# Editing a nanobody against a Bizionia DUF4468 protein

The target is a DUF4468 domain-containing protein from Bizionia.

Target sequence: MKKTKQLLFAITALITLNLFSQDISIHNNIALVNGKEYVSINKKKSDEYSISSLKTNEKNIVVKTNKRFNTYKNEYVLLPTVTFVDLNKTWDFETESITNEKDVIRFIYNLKIVSLSGEVNKEMALEYYDYFEKQSKTQSQN

Starting nanobody, numbered sequentially along the chain: EVQLVESGGGLVQAGGSLRLSCVASGITLSDRIMAWYRQPPGNERDWVATILGKRVNYADSVKGRFTVSRDNAKNTLYLQMNSLEPEDTATYYCWDFNKNIWGQGTLVTVSS

Here is the predicted structure of the unmutated complex.
Amino acid sequence: MKKTKQLLFAITALITLNLFSQDISIHNNIALVNGKEYVSINKKKSDEYSISSLKTNEKNIVVKTNKRFNTYKNEYVLLPTVTFVDLNKTWDFETESITNEKDVIRFIYNLKIVSLSGEVNKEMALEYYDYFEKQSKTQSQN
Amino acid sequence: EVQLVESGGGLVQAGGSLRLSCVASGITLSDRIMAWYRQPPGNERDWVATILGKRVNYADSVKGRFTVSRDNAKNTLYLQMNSLEPEDTATYYCWDFNKNIWGQGTLVTVSS
């Protein structure tokens, strides 16, 4: 049971954490969401890694980090190119919220693209692929 | 500078209805990927629904009872909750994918 002063201090800290992100961590090649194991990450190269099901060890996603020009910042940035292996679909994410491994994990978790069992929801992945393709064309066209 | 503010939570009897609002500032909500999540007391944050343009995907536990809509003129995302059950008791959060920003939440308590 928390005291009033300690509660106020803890509430401020908890509200700040809850307002900005879920707890995503990577330990021993395992990605955890809120302290629970989610998927495994296997780095093959400095610019490439795969995401696999912990249950089946099936490689579902390959991510390659590429140098891309960001028109909003007027500079080059490192952004992921994501390939869903079973769908044979590759897409570029042009979003401010996806730049590193933890961001990719947050993306596939929060959008329910990859289930808690580590399986790809193919229908949702294709829906998001179509949406991001449409969004990319809109941003590149005046 | 970007903020999401949820409201509309409260105490309601089982079988009742509530409409939650998520008002955005600093961004324009139209055509953005946004979601509703909920965190039951003592549990993890659970996905409720995601709006993707005009399409909405729902968690199985809320399909047919909850409806997400967006009012671009008011820059507001809504969650209409019908046929509420005690298991729906939670703090409800809205989330913006692009900025990875959450609101502060609004508490819904469903009494039996």

All structures and outcomes here are computed by a prediction model, and none is confirmed by experiment.

## Candidate 1

Q: Binder Ile33 rests against target Tyr128, Tyr131 and Phe132, and binder Lys99 forms a salt bridge with target Glu96. What do p.Ile33Leu and p.Lys99Asn do?

A: Computed binding is about the same, so the starting design stays. Leu33 keeps the aromatic contacts and adds target Leu111 and a backbone hydrogen bond to Tyr131, while Asn99 loses the salt bridge. The edits may offset each other, or both may matter little.

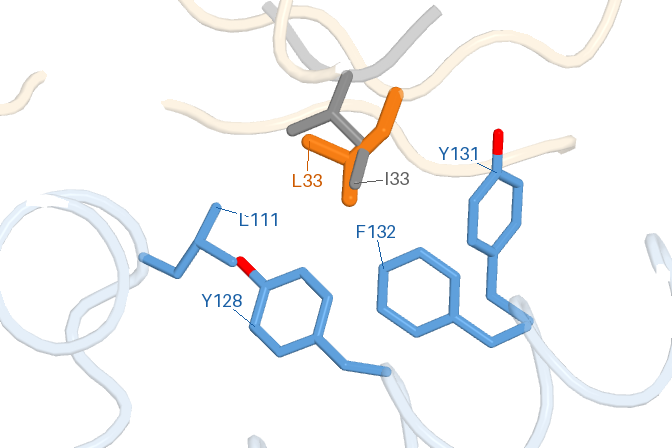
The p.Ile33Leu edit, old side chain gray and new orange, with target Leu111, Tyr128, Tyr131 and Phe132 in blue. Here and below, any dashes link polar atoms that lie close in one sampled model; the text goes by what most predictions agree on, which may be fewer bonds.

## Candidate 2

Q: Binder Ser30 has no steady contact, while Arg55 pairs with target Glu127. What if p.Ser30Gly and p.Arg55Val join p.Ile33Leu and p.Lys99Asn?

A: This is a poorer predicted binder, and the model cannot place it reliably. Comparison with candidate 1 points to the added pair, perhaps because valine cannot form the salt bridge.

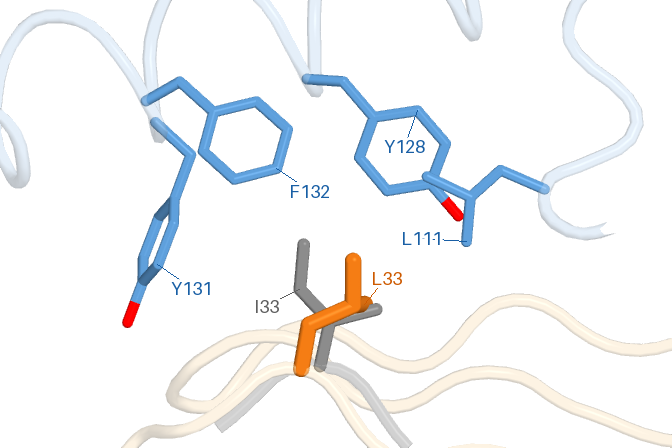
The p.Ile33Leu edit beside target Leu111, Tyr128, Tyr131 and Phe132.

## Candidate 3

Q: Leu52, in the binder's CDR2 loop, lies against target Tyr128 and Tyr131. How does p.Leu52Arg fare?

A: Computed binding goes down sharply, and no dependable pose emerges. The two target rings probably need a nonpolar partner, since burying arginine's charge would be costly.

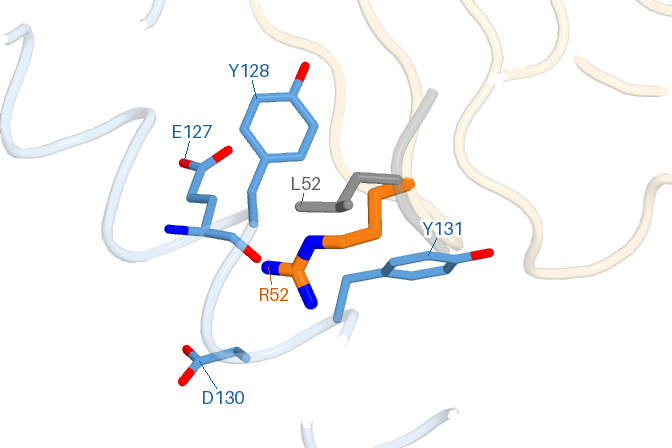
The p.Leu52Arg edit with target Glu127, Tyr128, Asp130 and Tyr131.

## Candidate 4

Q: Asp31, in the binder's CDR1, hydrogen-bonds through its backbone to target Tyr131. What follows from p.Asp31Trp?

A: By the model, this candidate is far less likely to bind, and its placement is uncertain. A backbone bond needs no particular side chain, so tryptophan's bulk may be crowding the site or reshaping the loop.

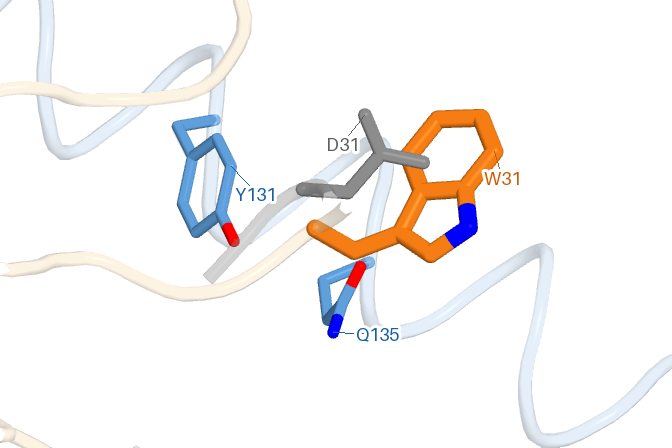
The p.Asp31Trp edit, overlaid on the earlier pose, with target Tyr131 and Gln135.

## Candidate 5

Q: Binder Ile33, also in CDR1, meets target Tyr128, Tyr131 and Phe132. What is the effect of p.Ile33Asn?

A: It is predicted to impair binding severely, leaving no reliable complex. Asparagine is similar in size but polar, and its amide would probably shed water without finding good partners among the rings.

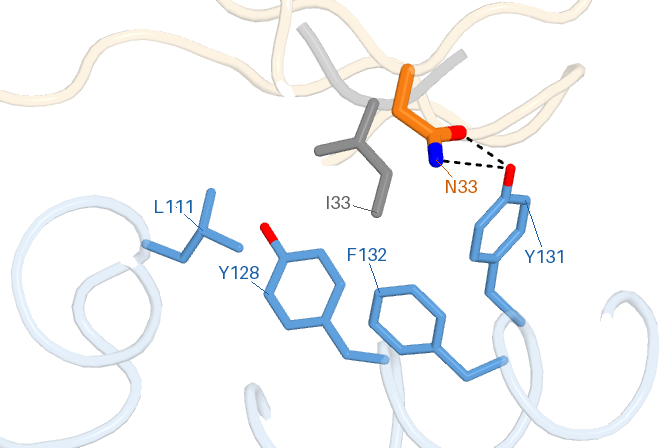
The p.Ile33Asn edit with target Leu111, Tyr128, Tyr131 and Phe132.

## Candidate 6

Q: Asn100, in the binder's CDR3, only grazes target Ser97 and Arg106. What does lengthening it with p.Asn100Gln do?

A: The candidate is inferior by the score. Gln100 grazes the same residues, and binder Arg45 gains a hydrogen bond to the backbone of target Phe20. These contacts do not explain the decline.

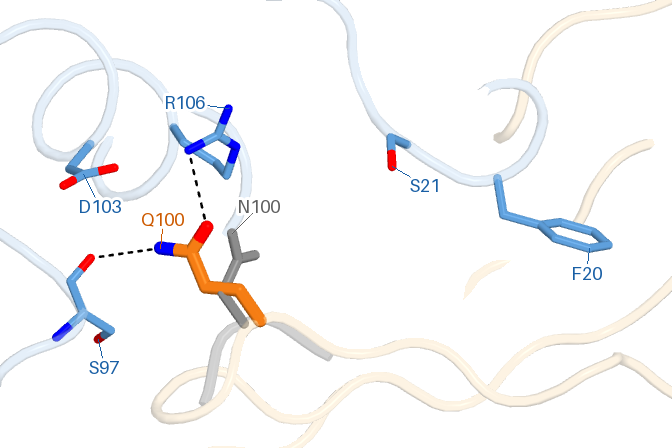
The p.Asn100Gln edit with target Phe20, Ser97, Asp103 and Arg106.

## Candidate 7

Q: Binder Asp31 and Asn57 hydrogen-bond to target Tyr131 and Glu127, respectively. Binder Phe97 nestles among target Thr95, Ile98, Phe107, Leu111 and Phe132, while binder Asn100 is peripheral. What comes of p.Asp31Phe, p.Asn57Arg, p.Phe97Leu and p.Asn100Glu?

A: Computed binding drops steeply, with no trustworthy pose to inspect. The ring at binder position 31 recalls candidate 4 and is a plausible cause, but no edit is isolated.

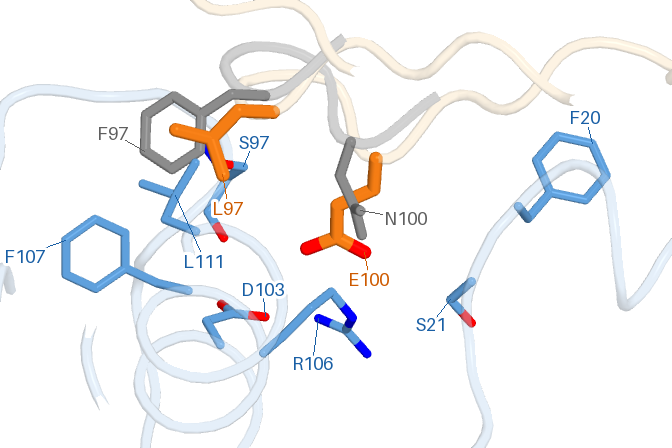
The p.Phe97Leu and p.Asn100Glu edits, overlaid on the earlier pose, with target Ser97, Arg106, Phe107 and Leu111.

## Candidate 8

Q: Binder Arg32 and Asn100 make only glancing contacts, Arg55 pairs with target Glu127, and the binder's Asn98 backbone bonds to target Thr95 and Ser97. How do p.Arg32Phe, p.Arg55Gly, p.Asn98Thr and p.Asn100Tyr fare?

A: They give a much poorer predicted binder whose position is unresolved. Glycine removes a salt bridge and may loosen CDR2, though any of the edits could contribute.

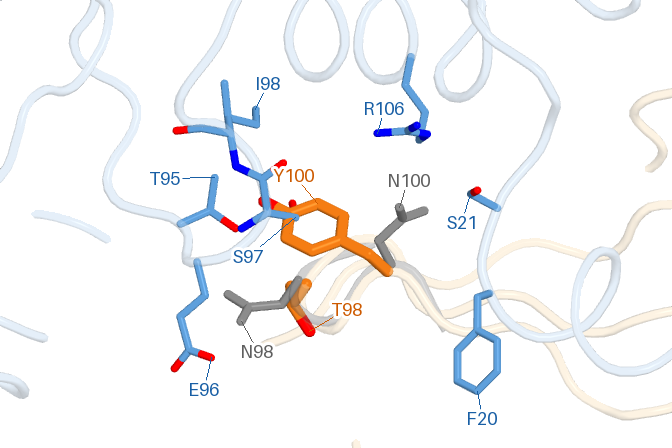
The p.Asn100Tyr and p.Asn98Thr edits, overlaid on the earlier pose, with target Thr95, Glu96, Ser97 and Arg106.

## Candidate 9

Q: Binder Thr50 touches target Tyr128, Gly53 skims target Tyr131, Arg55 pairs with target Glu127, and Asn100 skims target Ser97 and Arg106. What about p.Thr50Pro, p.Gly53Ile, p.Arg55Lys and p.Asn100Leu?

A: The set is far inferior by the score and yields no credible pose, so the starting design remains the best design so far. Adding proline and removing glycine both restrict the backbone, which may distort CDR2.

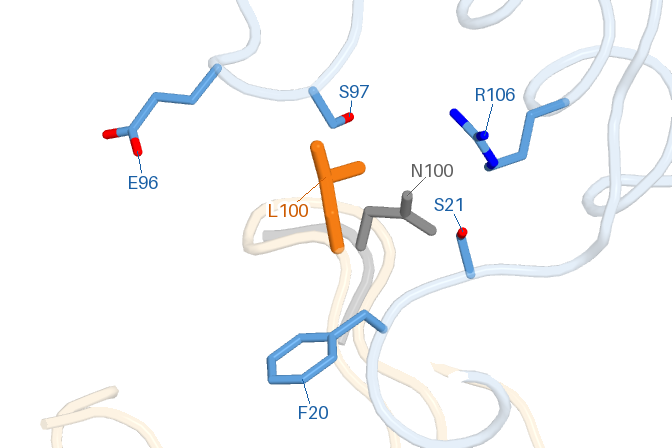
The p.Asn100Leu edit, overlaid on the earlier pose, with target Phe20, Glu96, Ser97 and Arg106.

## Candidate 10

Q: Asn57, in the binder's CDR2, hydrogen-bonds to target Glu127. What happens with p.Asn57Phe?

A: Computed binding goes up, and this becomes the best design so far. Phe57 trades the hydrogen bond for packing against target Met124 and Glu127, and covering that helical surface is probably worth more than an exposed polar bond. Elsewhere, binder Trp95 and Asn100 reach target Phe107, while binder Phe97 loses its contacts with target Ser97 and Ile98.

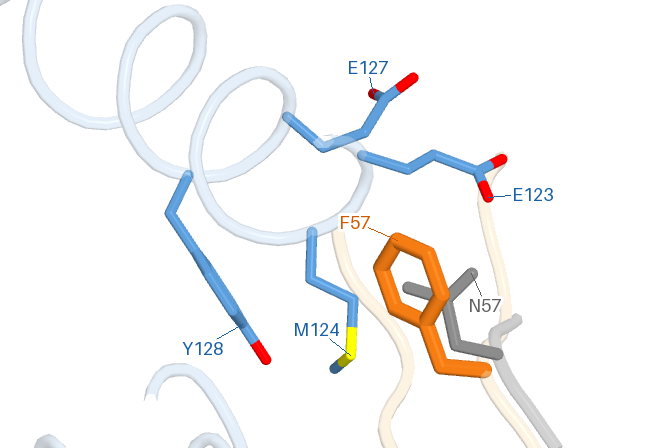
The p.Asn57Phe edit with target Glu123, Met124, Glu127 and Tyr128.

## Candidate 11

Q: Binder Leu52 now touches target Glu127, Tyr128 and Tyr131, and binder Arg55 pairs with target Glu123. In CDR3, Phe97 sits by target Phe107, Leu111 and Phe132, and Asn98 bonds to target Glu94, Thr95 and Ser97. What do p.Leu52Met, p.Arg55Lys, p.Phe97Tyr and p.Asn98Ser do?

A: They are predicted to impair binding and are dropped. Lys55 keeps the salt bridge and Tyr97 stays in the nonpolar pocket, but Met52 loses target Tyr131 and Ser98 bonds only to target Thr95. Those losses, or burying tyrosine's hydroxyl, could be responsible.

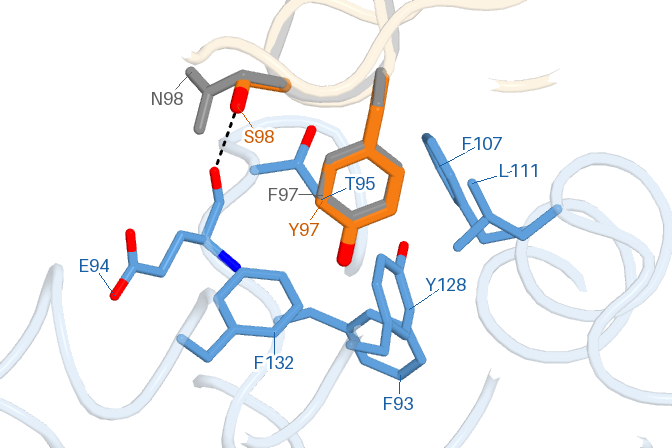
The p.Phe97Tyr and p.Asn98Ser edits with target Glu94, Thr95, Phe107, Leu111 and Phe132.

## Candidate 12

Q: Binder Arg32 brushes target Tyr131, and binder Leu52 lies across target Glu127, Tyr128 and Tyr131. How do p.Arg32His and p.Leu52Phe compare?

A: The candidate is more likely to bind, by the model, and both edits are carried forward. Each new residue keeps its predecessor's partners. Binder Phe57 gains target Tyr128 and Phe97 regains target Ile98, although binder Lys99 loses its salt bridge. A ring at 52 may fit the tyrosines more fully, but its effect cannot be separated from that of His32.

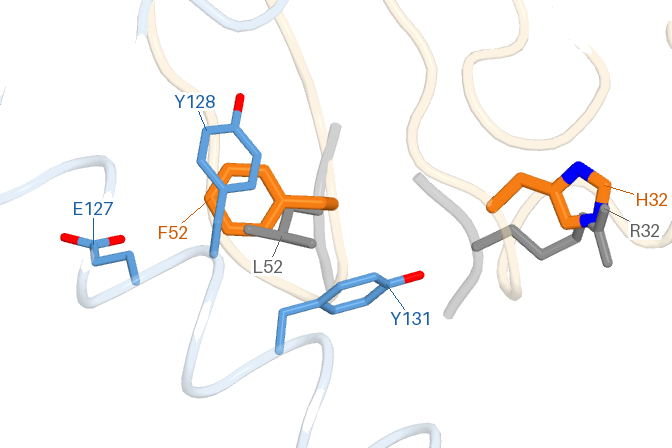
The p.Leu52Phe and p.Arg32His edits with target Glu127, Tyr128 and Tyr131.

## Candidate 13

Q: Binder Phe97 is surrounded by target Ile98, Phe107, Leu111 and Phe132. What does p.Phe97Lys do?

A: It makes a far poorer predicted binder, which the model cannot seat with confidence. These nonpolar side chains offer nothing to balance a charge, probably making lysine costly to bury.

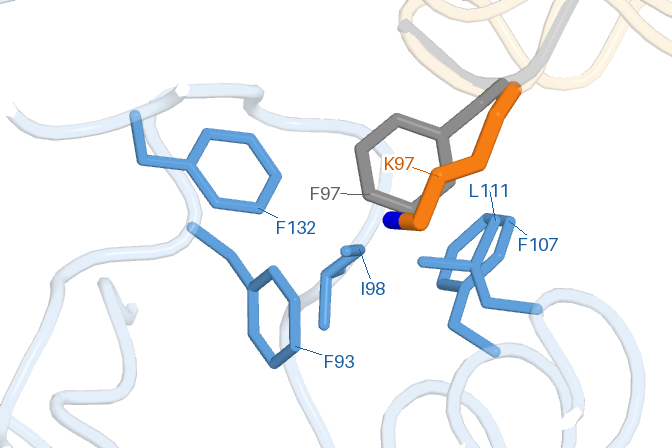
The p.Phe97Lys edit, overlaid on the earlier pose, with target Ile98, Phe107, Leu111 and Phe132.

## Candidate 14

Q: The backbone of binder Asp31 now bonds to target Tyr131 and Gln135. What follows from p.Asp31Pro?

A: Computed binding is essentially unchanged, and the edit is not kept. Pro31 retains the bond to Tyr131 only, and at target Phe20, binder Gln39 replaces Arg45 and Tyr93. Aspartate's side chain seems dispensable, as expected for a backbone contact.

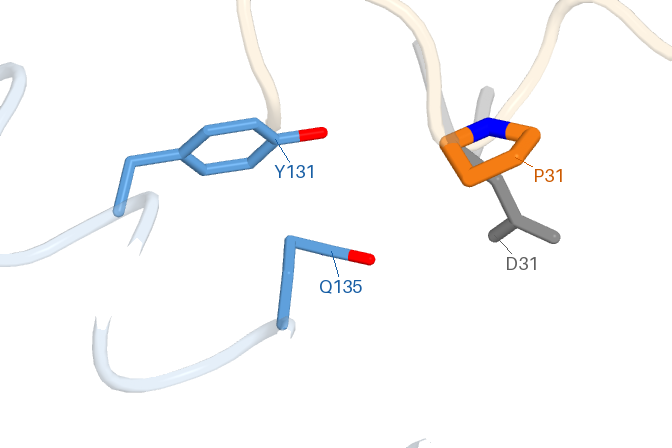
The p.Asp31Pro edit with target Tyr131 and Gln135.

## Candidate 15

Q: Binder Thr50 and Gly53 lightly touch target Tyr128 and Tyr131, respectively, while binder Phe52 and Phe57 cover the target helix from Met124 to Tyr131. What comes of p.Thr50Ser, p.Phe52Tyr, p.Gly53Lys and p.Phe57Trp?

A: Computed binding falls a long way, and the pose is unreliable. Enlarging three nearby side chains may overcrowd CDR2, though no single edit can be blamed.

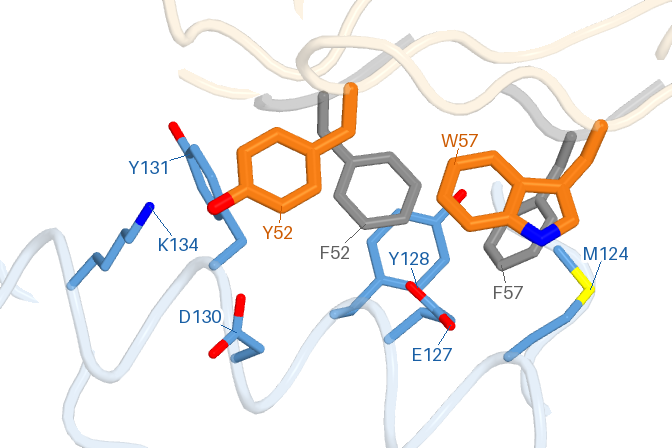
The p.Phe57Trp and p.Phe52Tyr edits with target Met124, Glu127, Tyr128 and Tyr131.

## Candidate 16

Q: Binder Asp31 bonds to target Tyr131 and Gln135, and binder Phe97 contacts target Ile98, Phe107, Leu111 and Phe132. What if p.Asp31Pro comes with p.Phe97Leu?

A: The candidate is about level by the score, so candidate 12 remains the best design so far. Pro31 still bonds to target Tyr131, and binder Thr50 settles against target Tyr128. Leu97 packs against just target Phe107 and Leu111 but adds a backbone bond to Ser97. The pocket apparently accepts a nonpolar side chain without a ring.

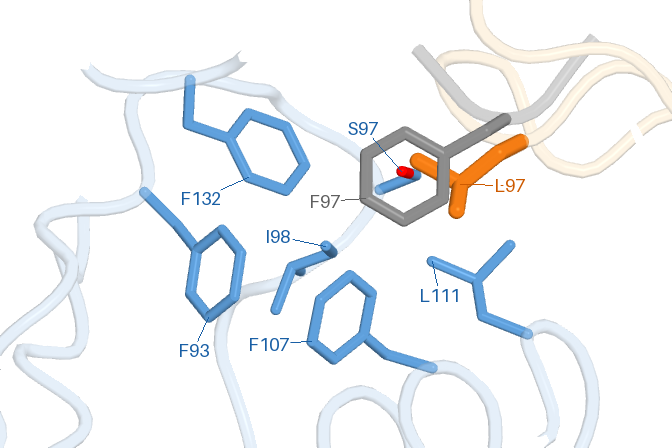
The p.Phe97Leu edit with target Ser97, Ile98, Phe107, Leu111 and Phe132.

## Candidate 17

Q: Binder Ile33 contacts target Leu111, Tyr128, Tyr131 and Phe132, while binder Thr50 hardly reaches Tyr128. What happens when p.Ile33Val and p.Thr50Ser accompany p.Asp31Pro and p.Phe97Leu?

A: The edits are predicted to improve binding, and all four are kept. Val33 gives up target Tyr128, which now hydrogen-bonds to binder Ser50, and Pro31 keeps its bond to target Tyr131. Leu97 meets target Ile98, Phe107 and Phe132 and bonds to Ser97. In the framework, Tyr37 loses a hydrogen bond to target Asn110, and Arg45 leaves target Phe20.

Comparison with candidate 16 credits Val33 and Ser50 as a pair in this background. Their smaller side chains may give target Tyr128 room to form the new bond.

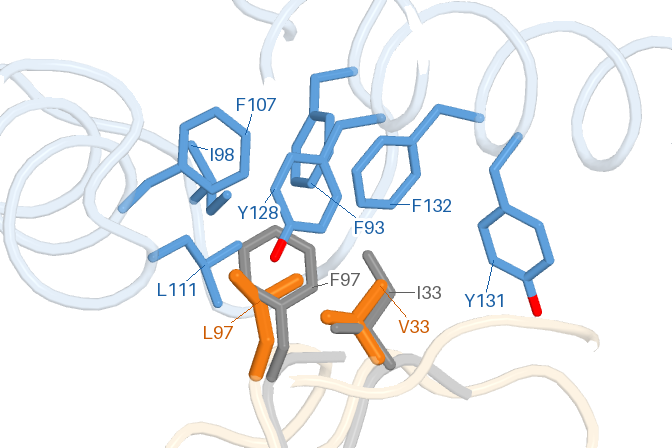
The p.Phe97Leu and p.Ile33Val edits with target Ile98, Phe107, Leu111, Tyr128, Tyr131 and Phe132.

## Candidate 18

Q: Binder Ser50 bonds to target Tyr128, Phe52 covers the same helix, Leu97 occupies the nonpolar pocket, and Asn100 leans on target Arg106. How do p.Ser50Lys, p.Phe52Leu, p.Leu97Gly and p.Asn100Arg fare?

A: By the model, the candidate is much less likely to bind, with no convincing pose, and it is dropped. Glycine would empty the pocket, Lys50 could crowd target Tyr128, and Arg100 might repel target Arg106. Their separate shares are unknown.

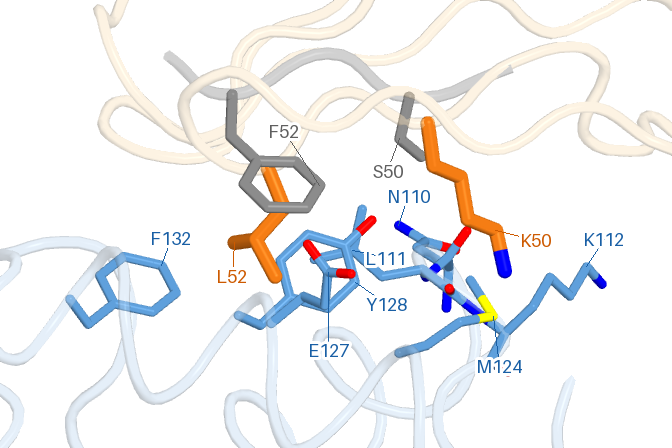
The p.Phe52Leu and p.Ser50Lys edits, overlaid on the earlier pose, with target Leu111, Met124, Glu127 and Tyr128.

## What this target wants from a binder

The best design overall is candidate 17: EVQLVESGGGLVQAGGSLRLSCVASGITLSPHVMAWYRQPPGNERDWVASIFGKRVFYADSVKGRFTVSRDNAKNTLYLQMNSLEPEDTATYYCWDLNKNIWGQGTLVTVSS

It carries p.Asp31Pro, p.Arg32His, p.Ile33Val, p.Thr50Ser, p.Leu52Phe, p.Asn57Phe and p.Phe97Leu. It is a far better predicted binder than the start, though its interface is modelled with only moderate confidence.

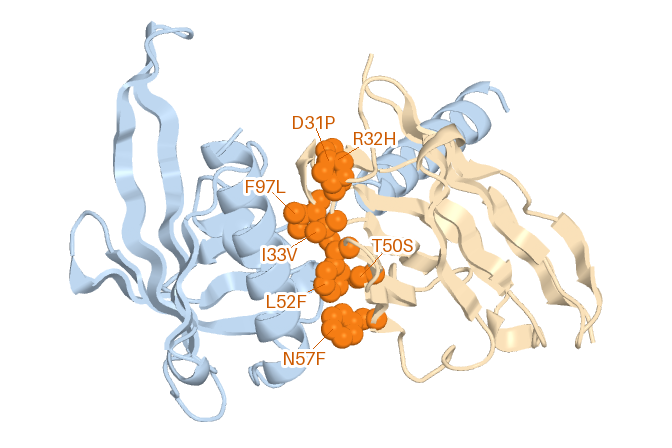
The whole final complex, target pale blue and binder pale orange, with side chains that differ from the start as orange spheres.

The predictions favor nonpolar cover for the target helix bearing Met124, Tyr128, Tyr131 and Phe132. On the binder, that means phenylalanine at 57, the only gain traced to a single edit, along with phenylalanine at 52 and an aliphatic residue at 33. Valine at 33 paired with a small hydrogen-bonding serine at 50 does best. Binder position 97 suits leucine or phenylalanine, which fill the pocket around target Ile98, Phe107 and Phe132.

Around this core, the modelled complex retains salt bridges from binder Arg55 to target Glu123 and Glu127, and from binder Lys99 to target Glu96, although the latter appears dispensable. Backbone bonds link binder position 31 to target Tyr131, and positions 97 and 98 to target Ser97. The unedited binder residues Tyr37, Trp47, Tyr93 and Trp95 add aromatic packing.

The predictions most clearly disfavor a positive charge at binder position 52 or 97, a polar amide at 33 and a bulky ring at 31. Glutamine at 100 carries a smaller penalty. Crowding or stiffening CDR2 also looks risky, though that evidence comes only from combined edits.